# Side-chain replacements in a minibinder against a Macrococcus nuclear transport factor 2 family protein

The target was a nuclear transport factor 2 family protein from Macrococcus.

Target sequence: MNTLPHVHLLAAWQNQNLEKISEILYPGMIATFVLPDGTEKRFNYDEIIAVFKERFKQHQEWRFDVIYKTEREDDTIVVIRIFREDENYNLLEASSLAVMTFKTLDDKRYLIRTYIEMGITGTA

Starting binder sequence: MSEVEELYADYAGKKEKVNADYRKEAEKGNPDADLLDRIIRKFNALFAQLEEAYVHYKRYGSEEDRRVLMEYFAKAQKVHDELVALMN

Modelled complex:
């Protein structure tokens, strides 16, 4: 059904639209971040919103490369590379690789889970 | 052909032209080559997202889908204009 469920999330992220992002995130979701030093941290909804809010205090050019999409019976998985860039499109930090799981609940598309590897220095 | 379909076709042409112009500019040695390379990467990434937004709009057709797609057109236009300005 929602074969491209990431489209609205990435559009909102591109525009740093936290209100729209907060509507797409599932309130019970967990995001797992693996930091550049390998430390794993799990963030709940409020903590994820706080991360976005802090990052959106400054103007940034976000770039996303969608690498892979697939489905299970009830959800869709999208793998993306995330680049945080300045106004001249220089990287502000090493890129991230995110695995995002989307599900339709009560006719609304939600991001219900994500796993993010930070500190990616390889090209591609 | 609807307004959205015409815009998309126009933009597909712009994407091809600006990439062709970029390759020619790279060959002749533009002093802003590093910036130009970063902007073309941004433009091509935006166009890939625009294509997905277009496919989504064509499949589902909601007002929000249309709004999202028009936002991508606007952003892509802005980056396209930056490329053209830098290449003269």
């Amino acid at each position: 059904m929602n074969t491209l469920p990431h489209v609205h999330l990435l559009a909102a992220w591109q525009n740093q639209n936290l209100e729209k992002i907060s509507e797409i995130l599932y309130p019970g979701m967990i995001a797992t971040f693996v930091l550049p030093d390998g430390t794993e941290k799990r963030f709940n909804y409020d903590e994820i919103i706080a991360v976005f809010k802090e990052r959106f205090k400054q103007h940034q050019e976000w770039r996303f490369d969608v690498i892979y999409k697939t489905e299970r019976e009830d959800d869709t998985i999208v793998v993306i590379r995330i680049f945080r860039e300045d106004e001249n499109y220089n990287l502000l930090e090493a890129s991230s690789l995110a695995v995002m799981t989307f599900k339709t609940l009560d006719d609304k598309r939600y991001l219900i889970r994500t796993y993010i590897e930070m500190g990616i220095t390889g090209t591609a | 052909m609807s307004e959205v379909e015409e815009l998309y076709a126009d933009y597909a042409g712009k994407k091809e032209k600006v990439n062709a112009d970029y390759r020619k500019e790279a060959e002749k040695g533009n002093p802003d080559a590093d910036l130009l390379d970063r902007i073309i990467r941004k433009f091509n990434a935006l166009f890939a997202q625009l294509e997905e937004a277009y496919v989504h709009y064509k499949r589902y057709g909601s007002e929000e889908d249309r709004r999202v797609l028009m936002e991508y057109f606007a952003k892509a236009q802005k980056v396209h204009d930056e490329l053209v300005a830098l290449m003269n």

All structures and binding outcomes described here were computed, and no experimental measurement stands behind them.

## Helices 2 and 3 against the target

In the E6K/E64A/Q77D variant, predicted binding was about as strong as in the starting design, which remained the baseline. Binder E64 had rested against target H8 and formed a salt bridge with target K20, whereas alanine only grazed H8. Binder positions 6 and 77 made no lasting contact before or after, so the salt bridge appeared dispensable in this setting.

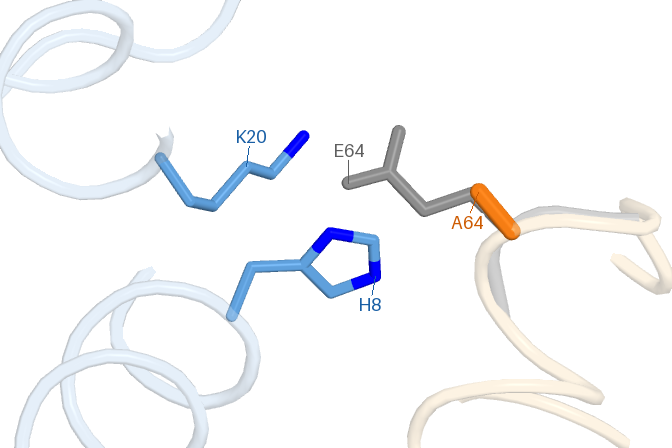
Binder replacement E64A beside target H8 and K20, with the old side chain in gray, the new one in orange and target residues in blue. Dashes in these pictures mark polar contacts in a single prediction; the text goes by what most predictions agree on, which may be fewer bonds.

Upon R38L/R67S/Y72I, the complex was predicted to form less readily, and the baseline was kept. Binder R38 had hydrogen-bonded to N90 and the N88 backbone in a target loop. Leucine, with no polar group on its side chain, kept only the packing against target Y89. Binder I72 lost the tyrosine's contacts with target A11, while position 67 stayed off the interface. Either loss could have contributed.

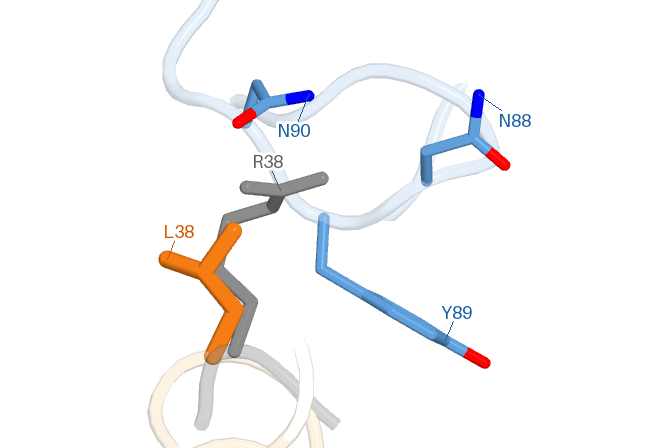
R38L with target N88, Y89 and N90.

Q49Y/E71Q/K75R was predicted to be highly unfavorable for binding and was dropped. Locally, contacts grew: binder Y49 lay against target L10, F64 and V66, binder Q71 kept the hydrogen bond to target N15, and binder R75 added bonds to target Q14 and N15. However, binder V55 and Y60 lost interactions with target L4 and M1. The larger side chains may have shifted the helices, although the contacts did not clearly explain so large a decline.

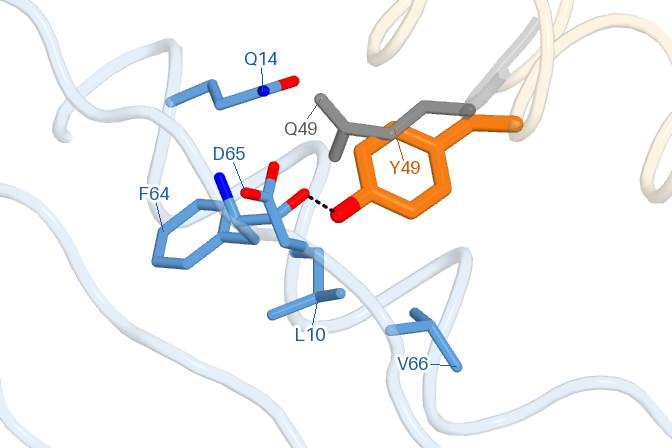
Q49Y with target L10, Q14, F64, D65 and V66.

## The middle of helix 2 and the target strand

In the Y11H/V18L/A45S variant, predicted binding was stronger, and this design became the baseline. Binder S45 kept alanine's packing against target R63 and added hydrogen bonds to target D65 and the F64 backbone. A small hydroxyl group plausibly suited this close approach to the strand, even though binder Y60, Y72 and K75 lost polar contacts. Binder H11 and L18 did not engage the target but could have altered helix packing, so serine could not be given sole credit.

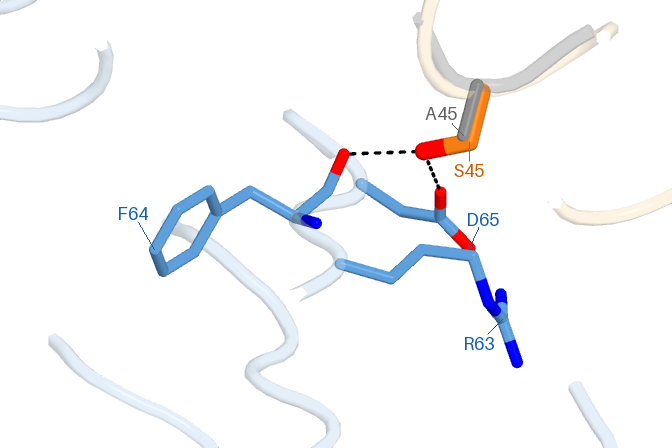
A45S with target R63, F64 and D65.

Upon I39Y/S45R/A53Y, the complex was predicted to form far less readily, and the replacements were discarded. The binder could not be placed reliably, so its new contacts were unknown. All the replacements added bulk where smaller residues had faced target Y89, R63 and V7. Crowding, or repulsion between binder R45 and target R63, was a possible cause.

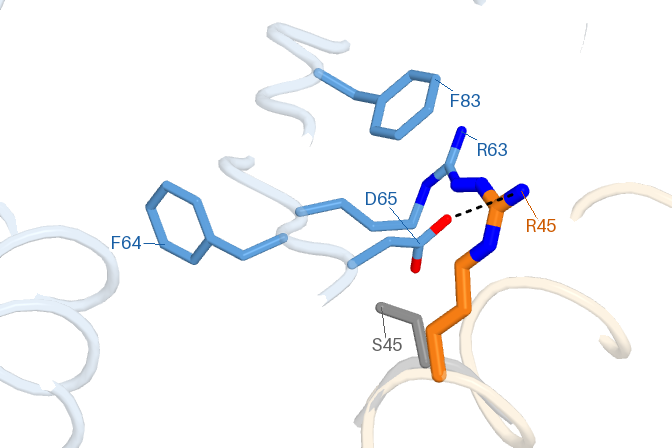
S45R with target R63, F64, D65 and F83.

## The target's N-terminal helices and the binder's periphery

E64D/K75R had essentially no effect on predicted binding, and the baseline stood. The shorter binder D64 retained the salt bridge with target K20 but no longer reached H8. Binder R75 stayed against target Q14 and added a hydrogen bond to N15 and a salt bridge with E61. These changes may have offset each other, or each may have mattered little.

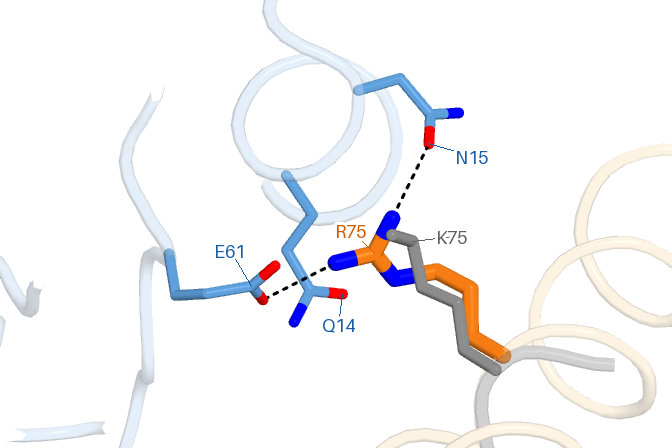
K75R with target Q14, N15 and E61.

In the Q49F/Y60R/E71L variant, modelled binding was far weaker than in the baseline, which was retained. Binder F49 pressed against target L10, F64 and V66, which glutamine had only brushed. Binder R60 gave up packing with target N2 and T3 and sat near the similarly charged R109, while binder L71 traded a hydrogen bond to target N15 for nonpolar contact. A ring at position 49 had again accompanied a large decline, though never as the only change.

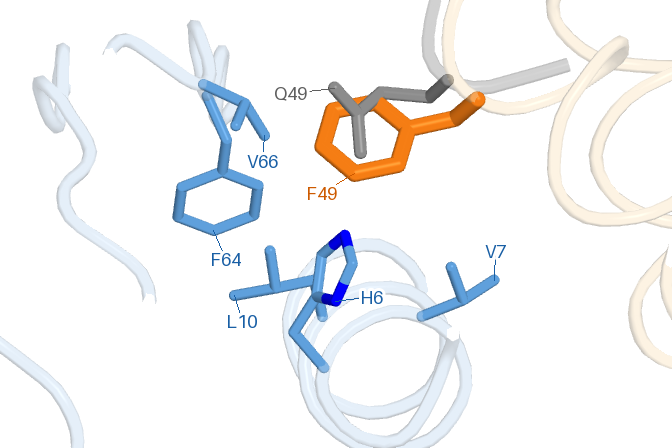
Q49F with target H6, V7, L10, F64 and V66.

Upon K14R/D34G, the complex was expected to form about as readily as before, and neither replacement was kept. Both binder positions lacked persistent target contacts with either side chain, consistent with the neutral result.

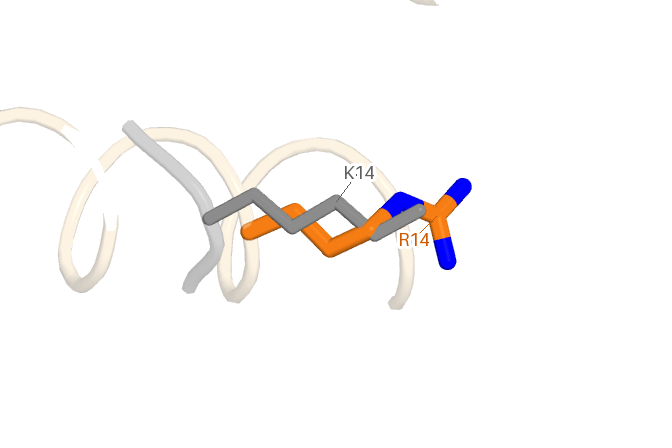
K14R, with no target residue near enough to be drawn.

## Helix 2 along the target strand and loop

S45Q/E52Q was computed to be unfavorable for binding and was not adopted. Binder Q45 hydrogen-bonded to target R63 but lost serine's bonds to target F64 and D65. Binder Q52 still bonded to target H6, but it left L4 and, being neutral, could not preserve the salt bridge with K69. The costs of the two replacements could not be separated.

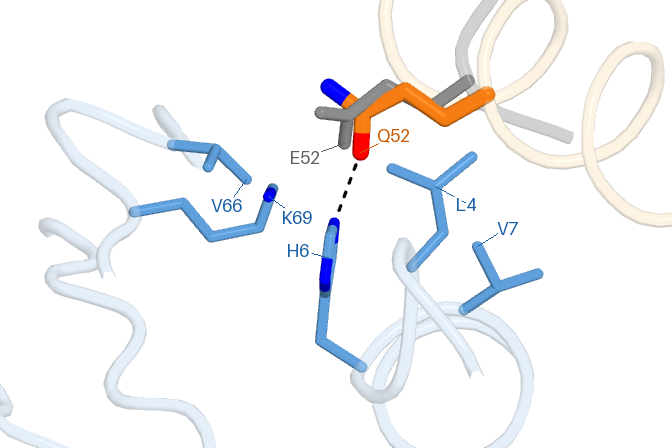
E52Q with target L4, H6, V7, V66 and K69.

In the R38E/D65E/Y72F variant, predicted binding was much weaker, leaving the baseline unchanged. With its charge reversed, binder residue 38 abandoned the target's N88–N90 loop and paired with target R63, close to the acidic E85. Binder S45 also lost its bond to the target F64 backbone. Binder E65 kept the bond to target H8, and binder F72 packed against target V7, A11 and Q14, which made the charge reversal the likeliest cause.

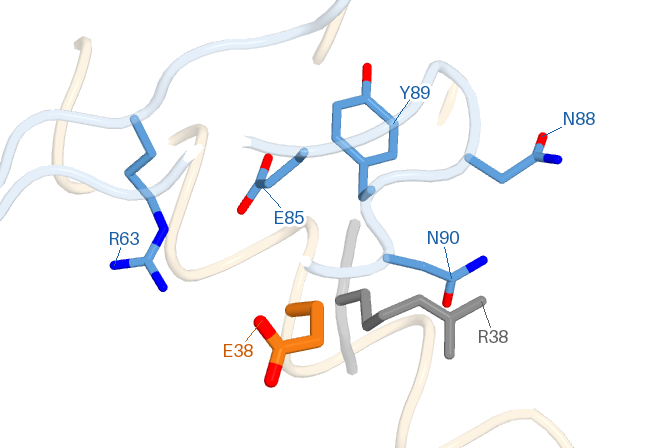
R38E with target R63, E85, N88, Y89 and N90.

Upon I39A/E51K, the modelled complex formed about as readily, and the baseline was retained. Binder A39 still touched target Y89, and binder L35 gained contact with target N88, suggesting that the loop did not require a large side chain at position 39. Binder position 51 stayed out of the interface with either charge.

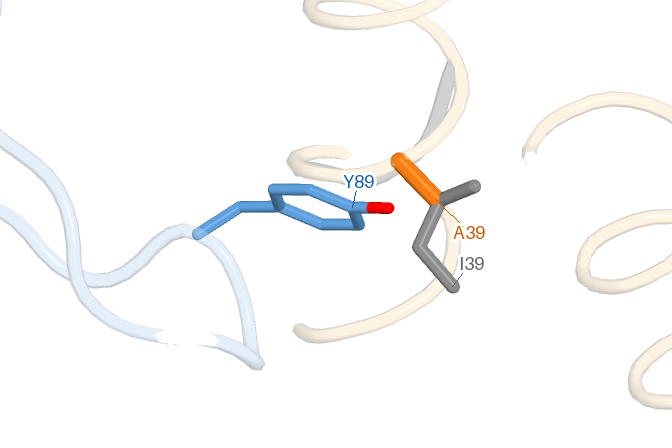
I39A with target Y89.

## Helix 1 and the contact face of helix 2

D10S/K14R/N30H was roughly neutral for predicted binding and was not carried forward. These binder residues, in helix 1 and the following loop, made no stable contact with the target in either form. Binder Q49 settled against target F64 without evident benefit.

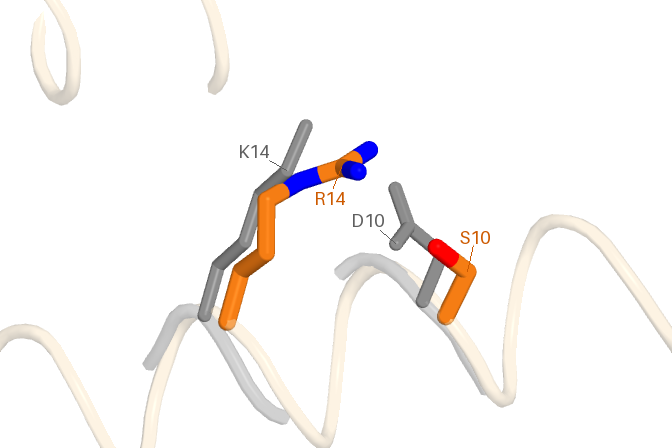
D10S and K14R, with no target residue close enough to be shown.

In the R38Q/A53Y variant, computed binding was far weaker, and the design was set aside. Binder Q38 hydrogen-bonded to target N90 and the Y89 backbone, but lacked arginine's packing on the loop and its bond to N88. Binder Y53 lay against target V7, H8 and A11, where alanine had scarcely reached V7, while binder H56 and E64 lost packing with target L4 and H8. Both a looser hold on the loop and crowding by the ring were plausible causes.

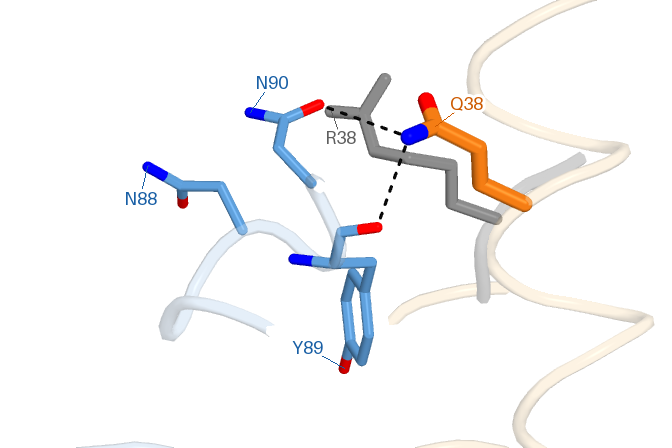
R38Q with target N88, Y89 and N90.

Upon E3L/L50I, the complex was predicted to form more readily, and this design became the baseline. Neither binder position made sustained contact with the target before or after. Elsewhere, binder R41 gained packing against target R63, and binder H56 gained packing and a hydrogen bond with target R109. The benefit was presumably indirect, perhaps through adjusted packing between the binder's helices, and could not be assigned to either replacement.

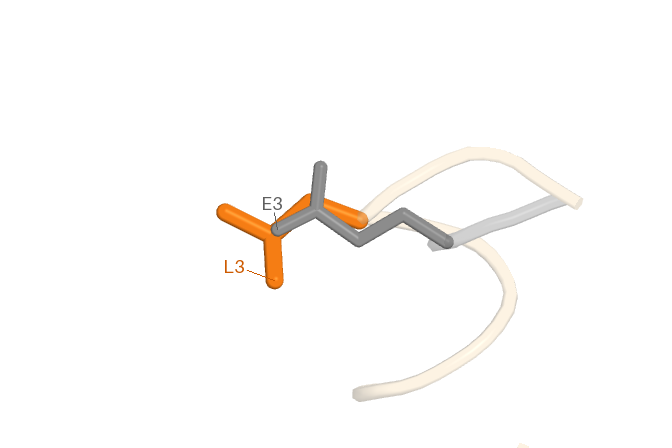
E3L, with no target residue within drawing range.

## Charged residues along the target strand

K42I/V79E was predicted to be strongly unfavorable for binding and was rejected. Binder K42 had formed a salt bridge with target E61, bonded to the W62 backbone and lain against Y89. Isoleucine could make neither polar interaction and instead met target R63 and F83. Binder E79 paired with target R63, whereas valine had lightly touched Y89. Binder R38 also lost much of its original hold on the loop, suggesting that this end of the interface had rearranged.

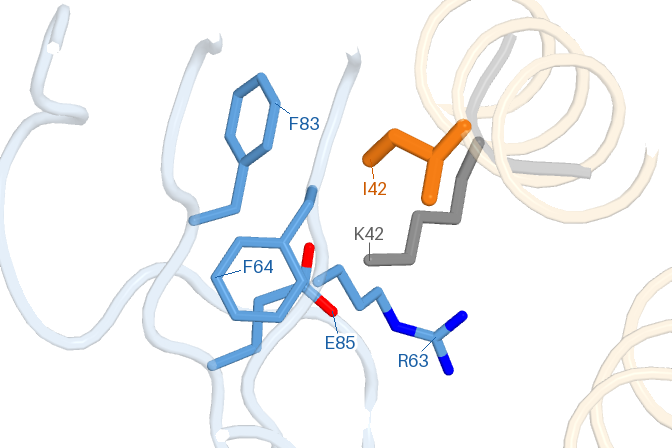
K42I with target R63, F64, F83 and E85, with the old binder superimposed on the new pose.

In the S45D/E52Q variant, predicted binding was weaker than in the baseline, which again stood. Binder D45 gained a salt bridge with target R63, but lost serine's hydrogen bonds and brought a negative charge near target D65. Binder Q52 contacted target L4, H6 and V66 but lacked the salt bridge with K69. Both designs containing E52Q had also replaced S45, so the responsible position remained uncertain.

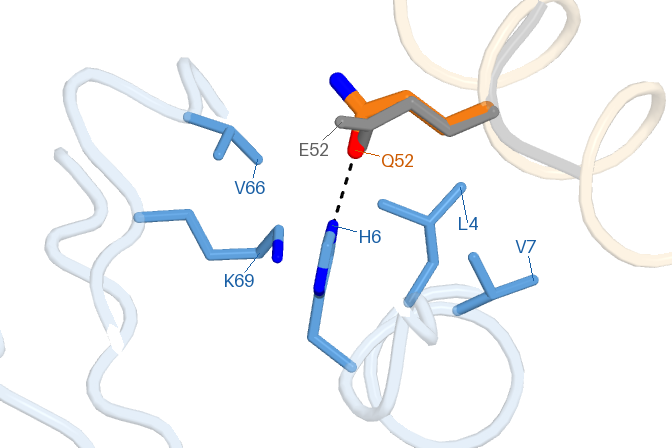
E52Q with target L4, H6, V7, V66 and K69.

## The interface as a whole

The best design carried E3L/Y11H/V18L/A45S/L50I. It was predicted to bind far better than the starting design, and its interface was modelled with confidence.

Final binder sequence: MSLVEELYADHAGKKEKLNADYRKEAEKGNPDADLLDRIIRKFNSLFAQIEEAYVHYKRYGSEEDRRVLMEYFAKAQKVHDELVALMN

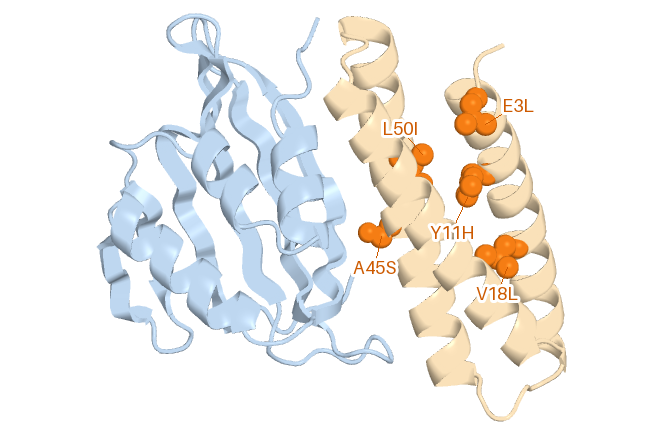
The whole final complex, with the target in pale blue, the binder in pale orange and side chains that differ from the start as orange spheres.

The predictions favored an interface carried mainly by polar side chains on binder helix 2. These were arginine at 38 for the target's N88–N90 loop, lysine at 42 for target E61 and W62, a small hydrogen-bonding serine at 45 for target R63–D65, and glutamate at 52 for target H6 and K69. Binder V55 and H56 covered target L4, with H56 also reaching R109. On helix 3, binder D65, E71 and E82 supplied hydrogen bonds to target H8, N15 and Y89, respectively, while binder V68 and Y72 packed against target A11. Binder positions 39 and 64 tolerated smaller residues, and most replacements away from the interface were neutral, although some accompanied each gain.

The predictions disfavored designs that replaced binder R38 or K42, put a larger or charged residue at 45, neutralized E52, or introduced aromatic rings at 49 or 53. Each of these preferences was inferred from combined replacements. Overall, predicted binding was better served by preserving the polar contacts along the target's strand and loop than by adding bulk to touch more of its surface.